The target is a bacterial PD(D/E)XK endonuclease domain-containing protein.

Target sequence: MASEFYILSVLHRLGVDATLTLGNKKSVDILVVRHAGDAVTVDVKGVAGKYDWPADNIRMTPNHRHFIAFVSYEGSFQDPTLLPSVWLVPYEEVAQFTKQYQGRKNVSRAVLTKNGESYRNAWHLLIEDTSTS

Starting minibinder sequence: MTPEERESAELFERVLDKKESLKNYISEEDFLFISYYLAALENPEFPITEKEVKLEKRIYRRAKKVLEAQ

Co-folded model of the target and the binder:
């Protein structure tokens, strides 16, 4: 819940109509209405430390209106003066950041950090309609 | 979280912090397991199986010896 509230609080500060689903829909934590008739959904995945995000439940089915927010507190979860690290990644682009071992799948922190700079704090992906570009 | 799980989590976080210096002594697969284990401890939707509990104990002992040798 902490990560979901953080994402929501940022979106609200940016003037975006965002609502928590409160677990009413699996793998959708936040609904964002960007414009009339234009809505996107966000799954929020948070970890307290500097480690990977479990991704076994990510199905890799294309969905142009779904995003995953990867949140890390960098080992400082209990320190309210420090902001978490956030990557906002389109669902269909998550696969490039995954690694597998023994039937499990993680989103790799190392790969996301090295190759995912364009998704770091990419709040514009949730507030802009990119379908017209 | 049990005292044993907390002890493992603290050691495993030290291992991940030193990943580059330890990569010749700890396999990539073990690093991936360590990351999964830490995330699963805080996130009950991701299970830790009995096989993984046993694997955690083996990796913990090895990682502890590697860190002590540094």
């Amino acid at each position: 819940m902490a990560s979901e509230f953080y994402i929501l609080s940022v979106l609200h500060r940016l003037g975006v109509d965002a609502t928590l689903t409160l677990g009413n829909k699996k793998s959708v934590d936040i609904l964002v209405v960007r414009h009339a008739g234009d809505a996107v959904t966000v799954d929020v995945k948070g970890v307290a430390g500097k480690y990977d995000w479990p991704a076994d439940n990510i199905r890799m089915t294309p969905n142009h209106r779904h995003f995953i927010a990867f949140v890390s507190y960098e080992g400082s979860f209990q320190d309210p003066t420090l902001l978490p690290s956030v990557w906002l990644v389109p669902y269909e682009e998550v696969a490039q950041f995954t690694k597998q071992y023994q039937g499990r799948k993680n989103v790799s922190r190392a790969v996301l950090t090295k190759n995912g700079e364009s998704y770091r704090n990419a709040w514009h992906l949730l507030i802009e309609d990119t379908s017209t570009s | 979280m049990t005292p044993e799980e907390r002890e493992s989590a603290e050691l495993f976080e030290r291992v991940l912090d030193k990943k580059e210096s330890l990569k010749n002594y700890i396999s990539e697969e073990d690093f991936l397991f360590i990351s999964y284990y830490l995330a699963a401890l805080e996130n009950p939707e991701f299970p830790i199986t009995e096989k993984e509990v046993k694997l955690e104990k083996r990796i913990y002992r090895r990682a502890k010896k590697v860190l002590e040798a540094q």

All structures here are computed rather than measured, and each reported effect reflects how a predicted interface scores.

Trial 1 combines Lys19Arg and Leu32Phe, and the pair is predicted to strengthen binding. In binder helix 2, Leu32 lies against target Lys99 and Tyr101, with a backbone hydrogen bond to Asn106. Phe32 keeps these contacts and also reaches target Gln100, Arg104, Lys105 and Asn106 through packing. Binder Phe33 and Tyr36 lose touch with target Tyr101, and Tyr36 gives up its hydrogen bond to Arg104. Arg19, in helix 1, only brings a like charge near target Lys99. The broad phenyl ring is the likelier source of the gain, though neither mutation is tested alone. Both enter the baseline, the best design so far.

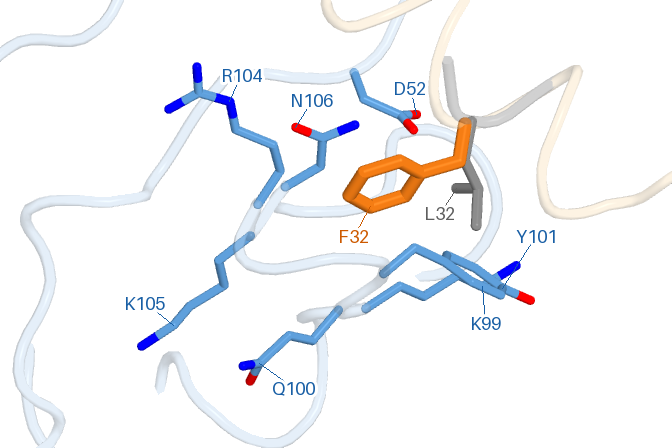
Leu32Phe, with the old side chain in gray, the new one in orange and target residues, including Lys99, Tyr101 and Asn106, in blue. The close-ups each come from a single predicted structure, whose polar contacts are dashed; the text goes by what most predictions agree on, which may be fewer bonds.

Trial 2 makes Ala39Ile, which is predicted to weaken binding greatly. Ala39, in helix 2, sits against target Tyr51 and Pro54, whereas the isoleucine variant cannot be placed on the target with confidence. A methyl group probably fills the available space, leaving no room for a branched side chain.

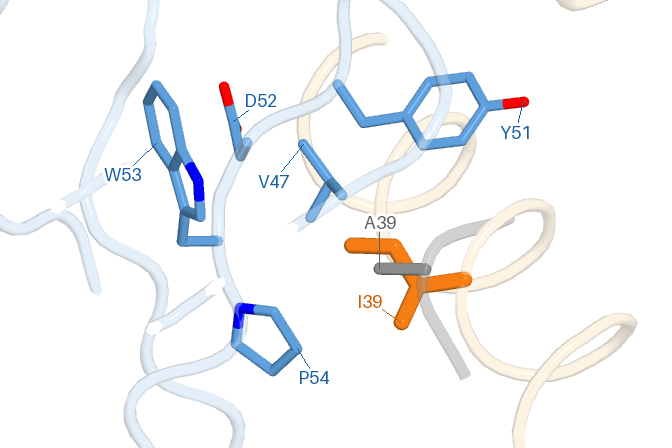
Ala39Ile beside target Tyr51, Trp53 and Pro54.

In trial 3, Phe32Asn is inferior to the baseline by the score. Of the phenyl ring's wide set of target contacts, asparagine keeps only Tyr101, and the backbone hydrogen bond to Asn106 disappears. Binder Glu29 also leaves Tyr101, and Ser35 loses a hydrogen bond to the backbone of target Asp52. New contacts from the binder's loop do not compensate. A small polar amide seems unable to cover this stretch of target strands.

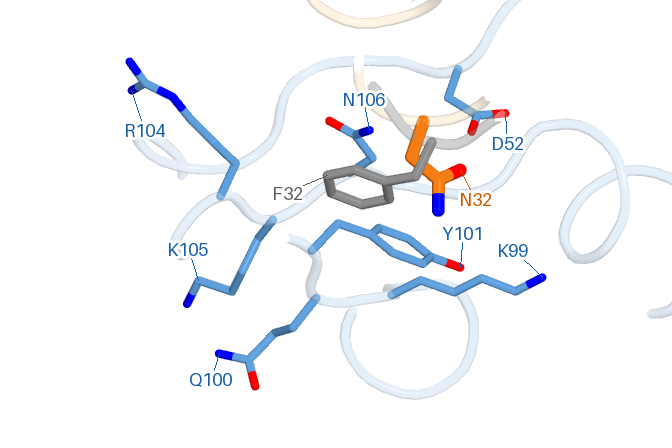
Phe32Asn with target Lys99, Tyr101, Arg104 and Asn106.

Trial 4 introduces Phe46Tyr in the loop after helix 2 and is predicted to boost binding. Either ring rests on target Pro54, and the contact gained is a salt bridge from neighboring binder Glu45 to target Lys45. The loop may settle a little differently, but the contacts at position 46 do not explain the improvement. Tyr46 joins the baseline.

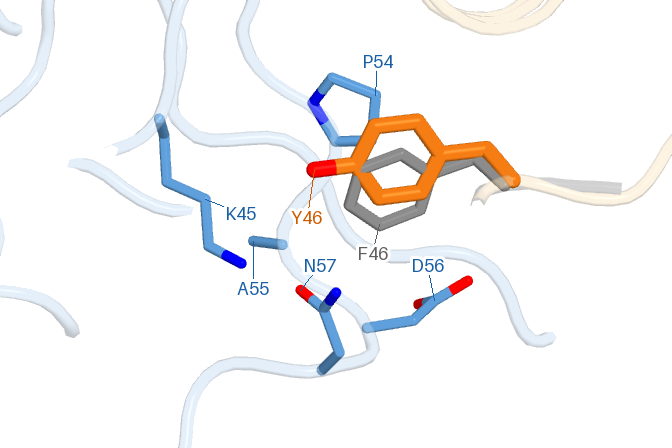
Phe46Tyr near target Lys45, Pro54 and Asn57.

Trial 5 pairs Glu28Leu with Glu45Pro, a combination predicted to be very harmful. Glu28, in helix 2, only grazes target Tyr101, and leucine finds no lasting partner. Proline in the loop removes Glu45's salt bridge to target Lys45 and its hydrogen bond to Asn57. Binder Asn43 and Tyr46 form new hydrogen bonds, while Glu29 loses its bond to target Gln102. Removing acids from a lysine-rich interface or stiffening the loop could each contribute, so the baseline keeps both glutamates.

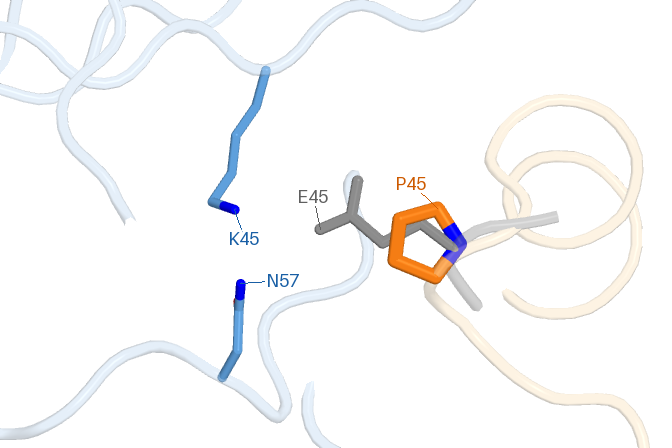
Glu45Pro with target Lys45 and Asn57.

Phe32Tyr and Leu38Asn, both in helix 2, make up trial 6 and are predicted to diminish binding sharply. Tyr32 hydrogen-bonds to the target backbone at Lys99, Arg104, Lys105 and Asn106, but no longer packs against Lys105. Asn38 still touches target Tyr51, although an amide offers that ring less nonpolar surface than leucine does. Binder Pro47 also loses its backbone hydrogen bond to target Arg104. Both mutations put polar groups into packed positions, and this trial cannot divide the cost between them.

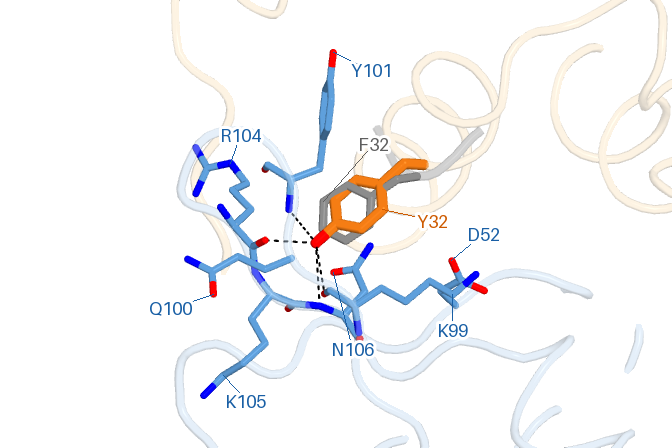
Phe32Tyr among target Lys99, Arg104, Lys105 and Asn106.

With Phe32Glu and Ala39Asp, trial 7 is far inferior by the score. No reliable bound arrangement emerges to replace the packing of Phe32 on the target strands and of Ala39 on target Tyr51 and Pro54. Burying a carboxylate is costly, and Asp39 would also lie near the target's acidic Asp52. Either mutation could be responsible.

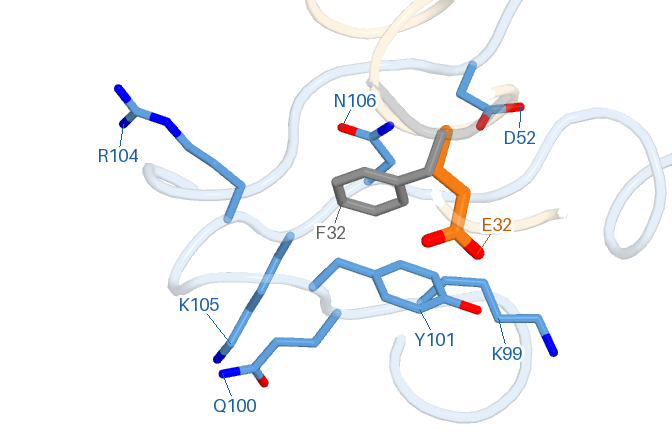
Phe32Glu, laid onto the earlier design's pose, with target Lys99, Tyr101 and Arg104.

Trial 8 tests Phe32Tyr together with Glu52Pro, and binding is predicted to weaken severely. Again the complex is too uncertain for new contacts to be read. In the baseline, Glu52 of binder helix 3 forms a salt bridge with target Arg104. Proline cannot supply that charge and may distort the helix, but its effect is inseparable here from that of the hydroxyl added at position 32.

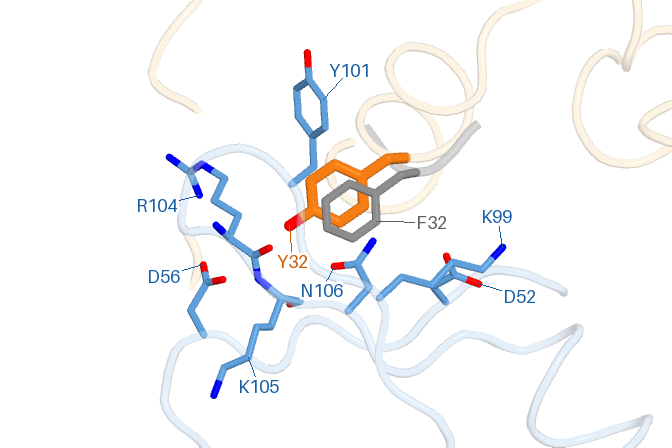
Phe32Tyr with target Asp56, Tyr101, Arg104 and Asn106.

Trial 9, Glu13Ser in helix 1, is predicted to be harmful. Glutamate only brushes target Tyr51, and serine has no consistent contact. The larger losses lie elsewhere: Phe32's backbone hydrogen bond to target Asn106, Ser35's bond to the backbone of target Asp52, and Glu45's salt bridge to target Lys45. Serine favors helices less than glutamate does, so an indirect shift in the binder is plausible, though the local contacts cannot establish it.

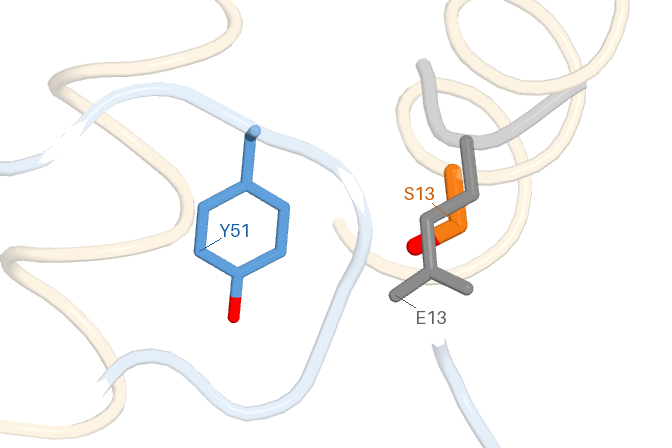
Glu13Ser beside target Tyr51.

In trial 10, Tyr46Ile is predicted to be harmless, leaving binding about level. Isoleucine packs on target Pro54 just as tyrosine does. Binder Glu45 lets go of target Lys45 and Asn57, while Tyr36 regains its hydrogen bond to target Arg104. Neither an aromatic ring at position 46 nor the Glu45 salt bridge therefore appears essential. With nothing gained overall, the baseline retains Tyr46.

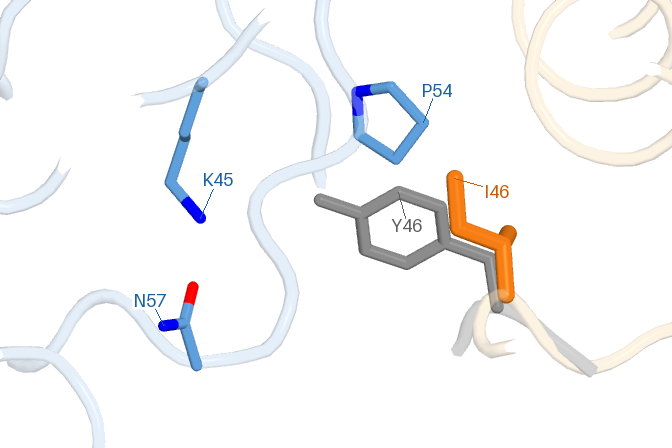
Tyr46Ile near target Lys45, Pro54 and Asn57.

Trial 11 brings Leu16Pro and Leu38Met, which together are predicted to diminish binding greatly. Both leucines pack on target Tyr51, as do their replacements, and Pro16 also reaches target Lys50. Binder Phe12 gains a backbone hydrogen bond to Tyr51, and Asp17 a salt bridge to Lys50. However, binder Ala39 comes away from Tyr51, and Glu42 loses both its packing on target Val47 and its bond to the Ala48 backbone. Proline may bend helix 1 and unseat helix 2, although methionine could share the blame.

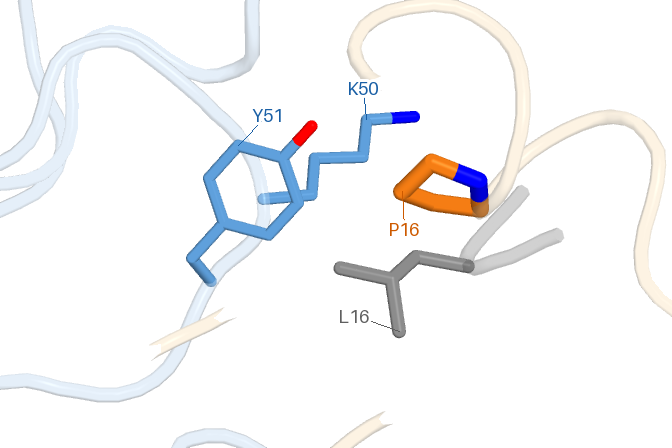
Leu16Pro with target Lys50 and Tyr51.

Trial 12 combines Pro47Ile in the loop with Glu56Tyr in helix 3, and the result is superior by the score. Ile47 preserves proline's backbone hydrogen bond to target Arg104, and binder position 56 stays clear of the target with either side chain. The visible gain is at binder Phe33, which now packs against target Tyr101, Gln102 and Arg104. A freer loop or altered packing within the binder might let helix 2 sit closer, but neither mutation can be credited alone. Both are carried into the baseline.

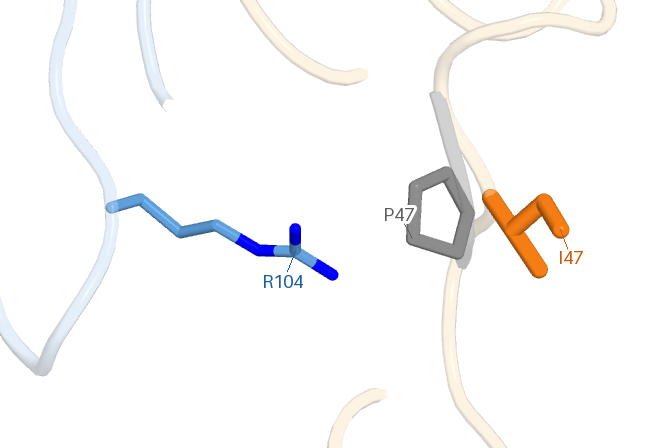
Pro47Ile beside target Arg104.

Ser8Thr and Ser21Arg, in trial 13, leave predicted binding essentially unchanged. Neither helix 1 position holds on to the target before or after, so the extra methyl group and the positive charge have no evident partner. They are not adopted.

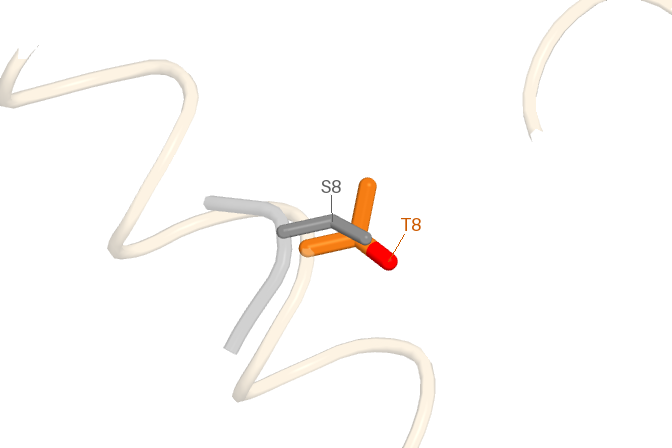
Ser8Thr, with no target residue close enough to draw.

Trial 14 pairs Glu10Arg with Ile34Met and is predicted to be neutral. Position 10 in helix 1 makes no stable target contact with either charge. Position 34 belongs to helix 2, but unlike its neighbors it does not engage the target, which may be why another nonpolar side chain is tolerated. The baseline stands.

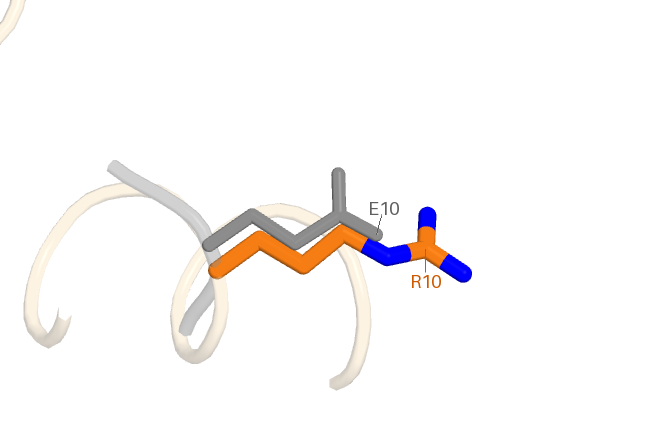
Glu10Arg, with no target residue within drawing range.

In trial 15, Glu10Arg comes with Asp17Glu, and the score is about the same as the baseline's. These helix 1 residues have no persistent target contacts in either form. Lengthening the acid at position 17 by a carbon recruits no new partner, and neither mutation is kept.

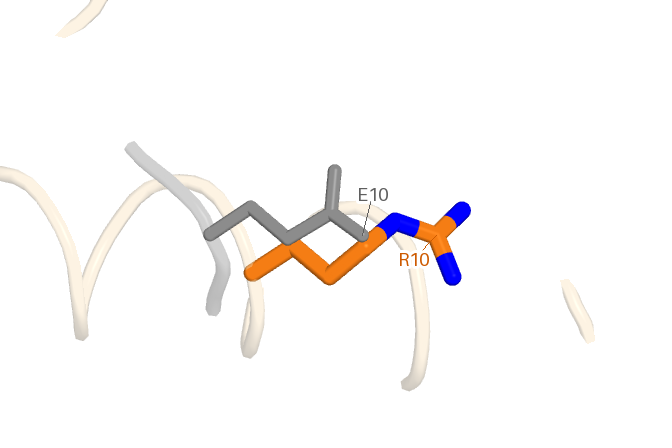
Glu10Arg, shown with no target residue nearby.

Trial 16 joins Glu10Arg to Pro44Gly, a pair predicted to be harmless. Neither position contacts the target steadily, before or after. Glycine should make the loop more flexible than proline does, yet no net effect appears, and the baseline is unchanged.

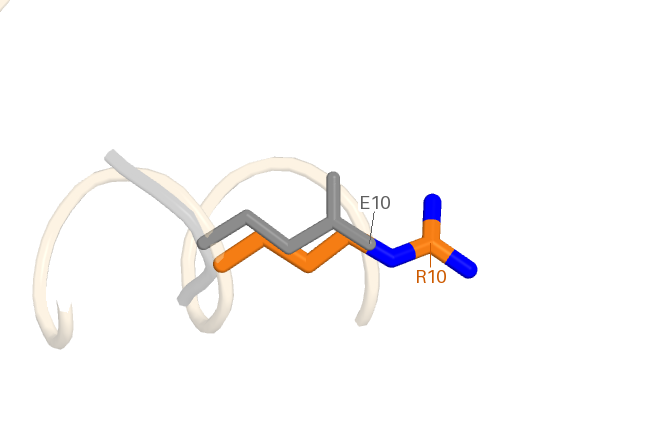
Glu10Arg, too far from the target for any of its residues to be drawn.

Trial 17 makes Phe33Ala alone, and it is predicted to weaken binding markedly. The Phe33 ring in helix 2 covers target Tyr101, Gln102 and Arg104, and alanine reaches none of them. A phenyl group can pack against both a tyrosine and the long side chain of an arginine, so the lost surface probably explains the drop. Phe33 stays.

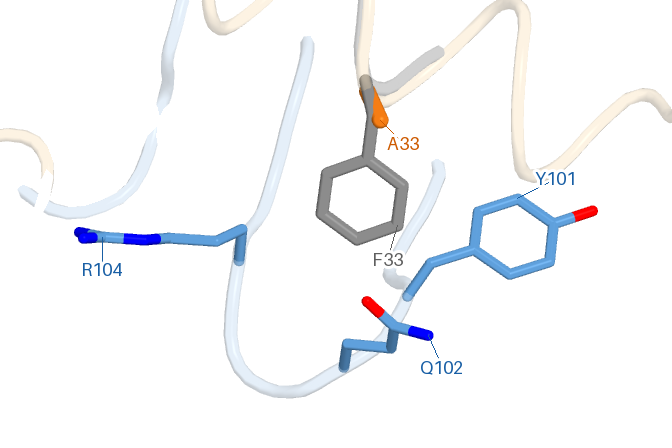
Phe33Ala with target Tyr101, Gln102 and Arg104.

Trial 18 tests Phe32Tyr by itself, and the variant is far inferior by the score. Tyrosine hydrogen-bonds to the target backbone at Lys99, Tyr101, Arg104 and Asn106, but again forfeits the packing on Lys105. Binder Tyr36 leaves target Asp56, while Glu13 gains a hydrogen bond and packing with target Tyr51. The hydroxyl alone is thus enough for a large predicted loss, which suggests that it also contributes in trials 6 and 8. It may crowd a site that phenylalanine already fills, or cost more to bury than its hydrogen bonds repay.

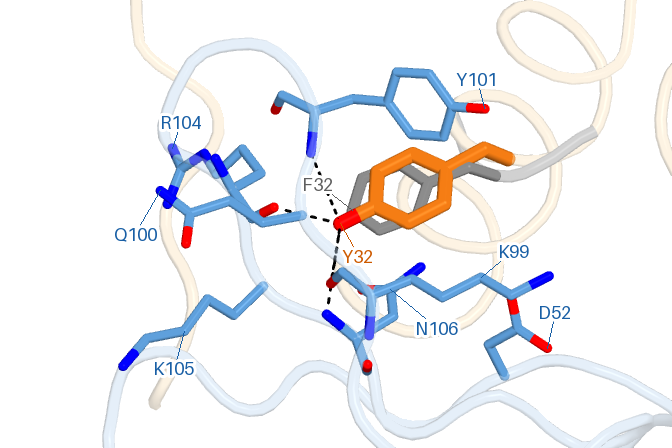
Phe32Tyr against target Lys99, Tyr101, Arg104, Lys105 and Asn106.

Trial 19, Glu68Asp, makes no appreciable difference to predicted binding. The mutation shortens an acidic side chain near the end of helix 3, where neither version engages the target. It is not retained.

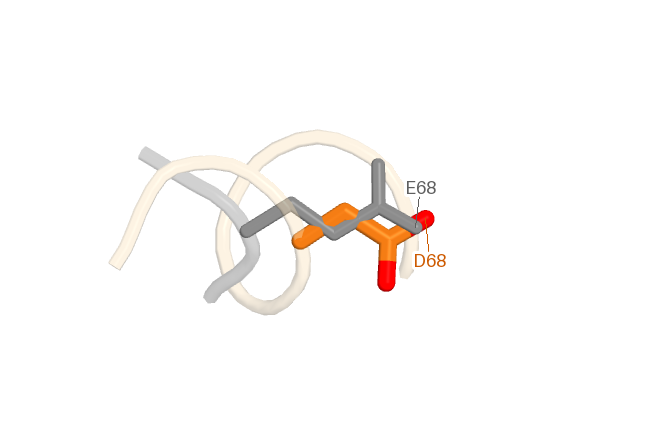
Glu68Asp, with no target residue near enough to show.

The best design is the baseline set in trial 12, carrying Lys19Arg, Leu32Phe, Phe46Tyr, Pro47Ile and Glu56Tyr. It is far superior to the start by the score, and its interface is predicted with confidence.

Final sequence: MTPEERESAELFERVLDKRESLKNYISEEDFFFISYYLAALENPEYIITEKEVKLYKRIYRRAKKVLEAQ

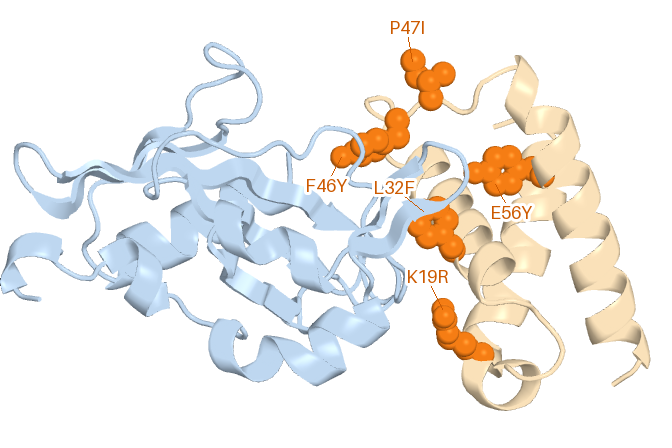
The whole final complex, with the target in pale blue, the binder in pale orange and side chains that differ from the start as orange spheres.

The predictions favor a binder whose helix 2 spans two patches of the target. On the strands around target Tyr101 and Arg104, they favor phenylalanine at binder positions 32 and 33. Binder Glu28 and Glu52 border this patch with salt bridges to target Lys99 and Arg104, while Glu29 hydrogen-bonds to target Gln102 and Tyr36 to target Asp56 and Arg104. These polar contacts are present in the best model, but none is tested in isolation.

Around target Tyr51 and Pro54, the predictions favor a small residue at binder position 39. The best model supports it with nonpolar Leu16 and Leu38 on Tyr51, and with hydrogen bonds from Ser35 and Glu42 to the target backbone at Asp52 and Ala48. At binder position 46, tyrosine or isoleucine serves about equally against target Pro54.

The clearest things to avoid are asparagine or tyrosine at binder position 32, alanine at 33, bulk at 39 and serine at 13. Prolines at 16, 45 and 52, and acids at 32 and 39, are suspect too, though each is seen only in a pair. Binder positions 8, 10, 17, 21, 34, 44 and 68 tolerate the mutations tried without predicted benefit. Overall, the predictions favor a snug nonpolar fit at the core over extra hydrogen bonds there.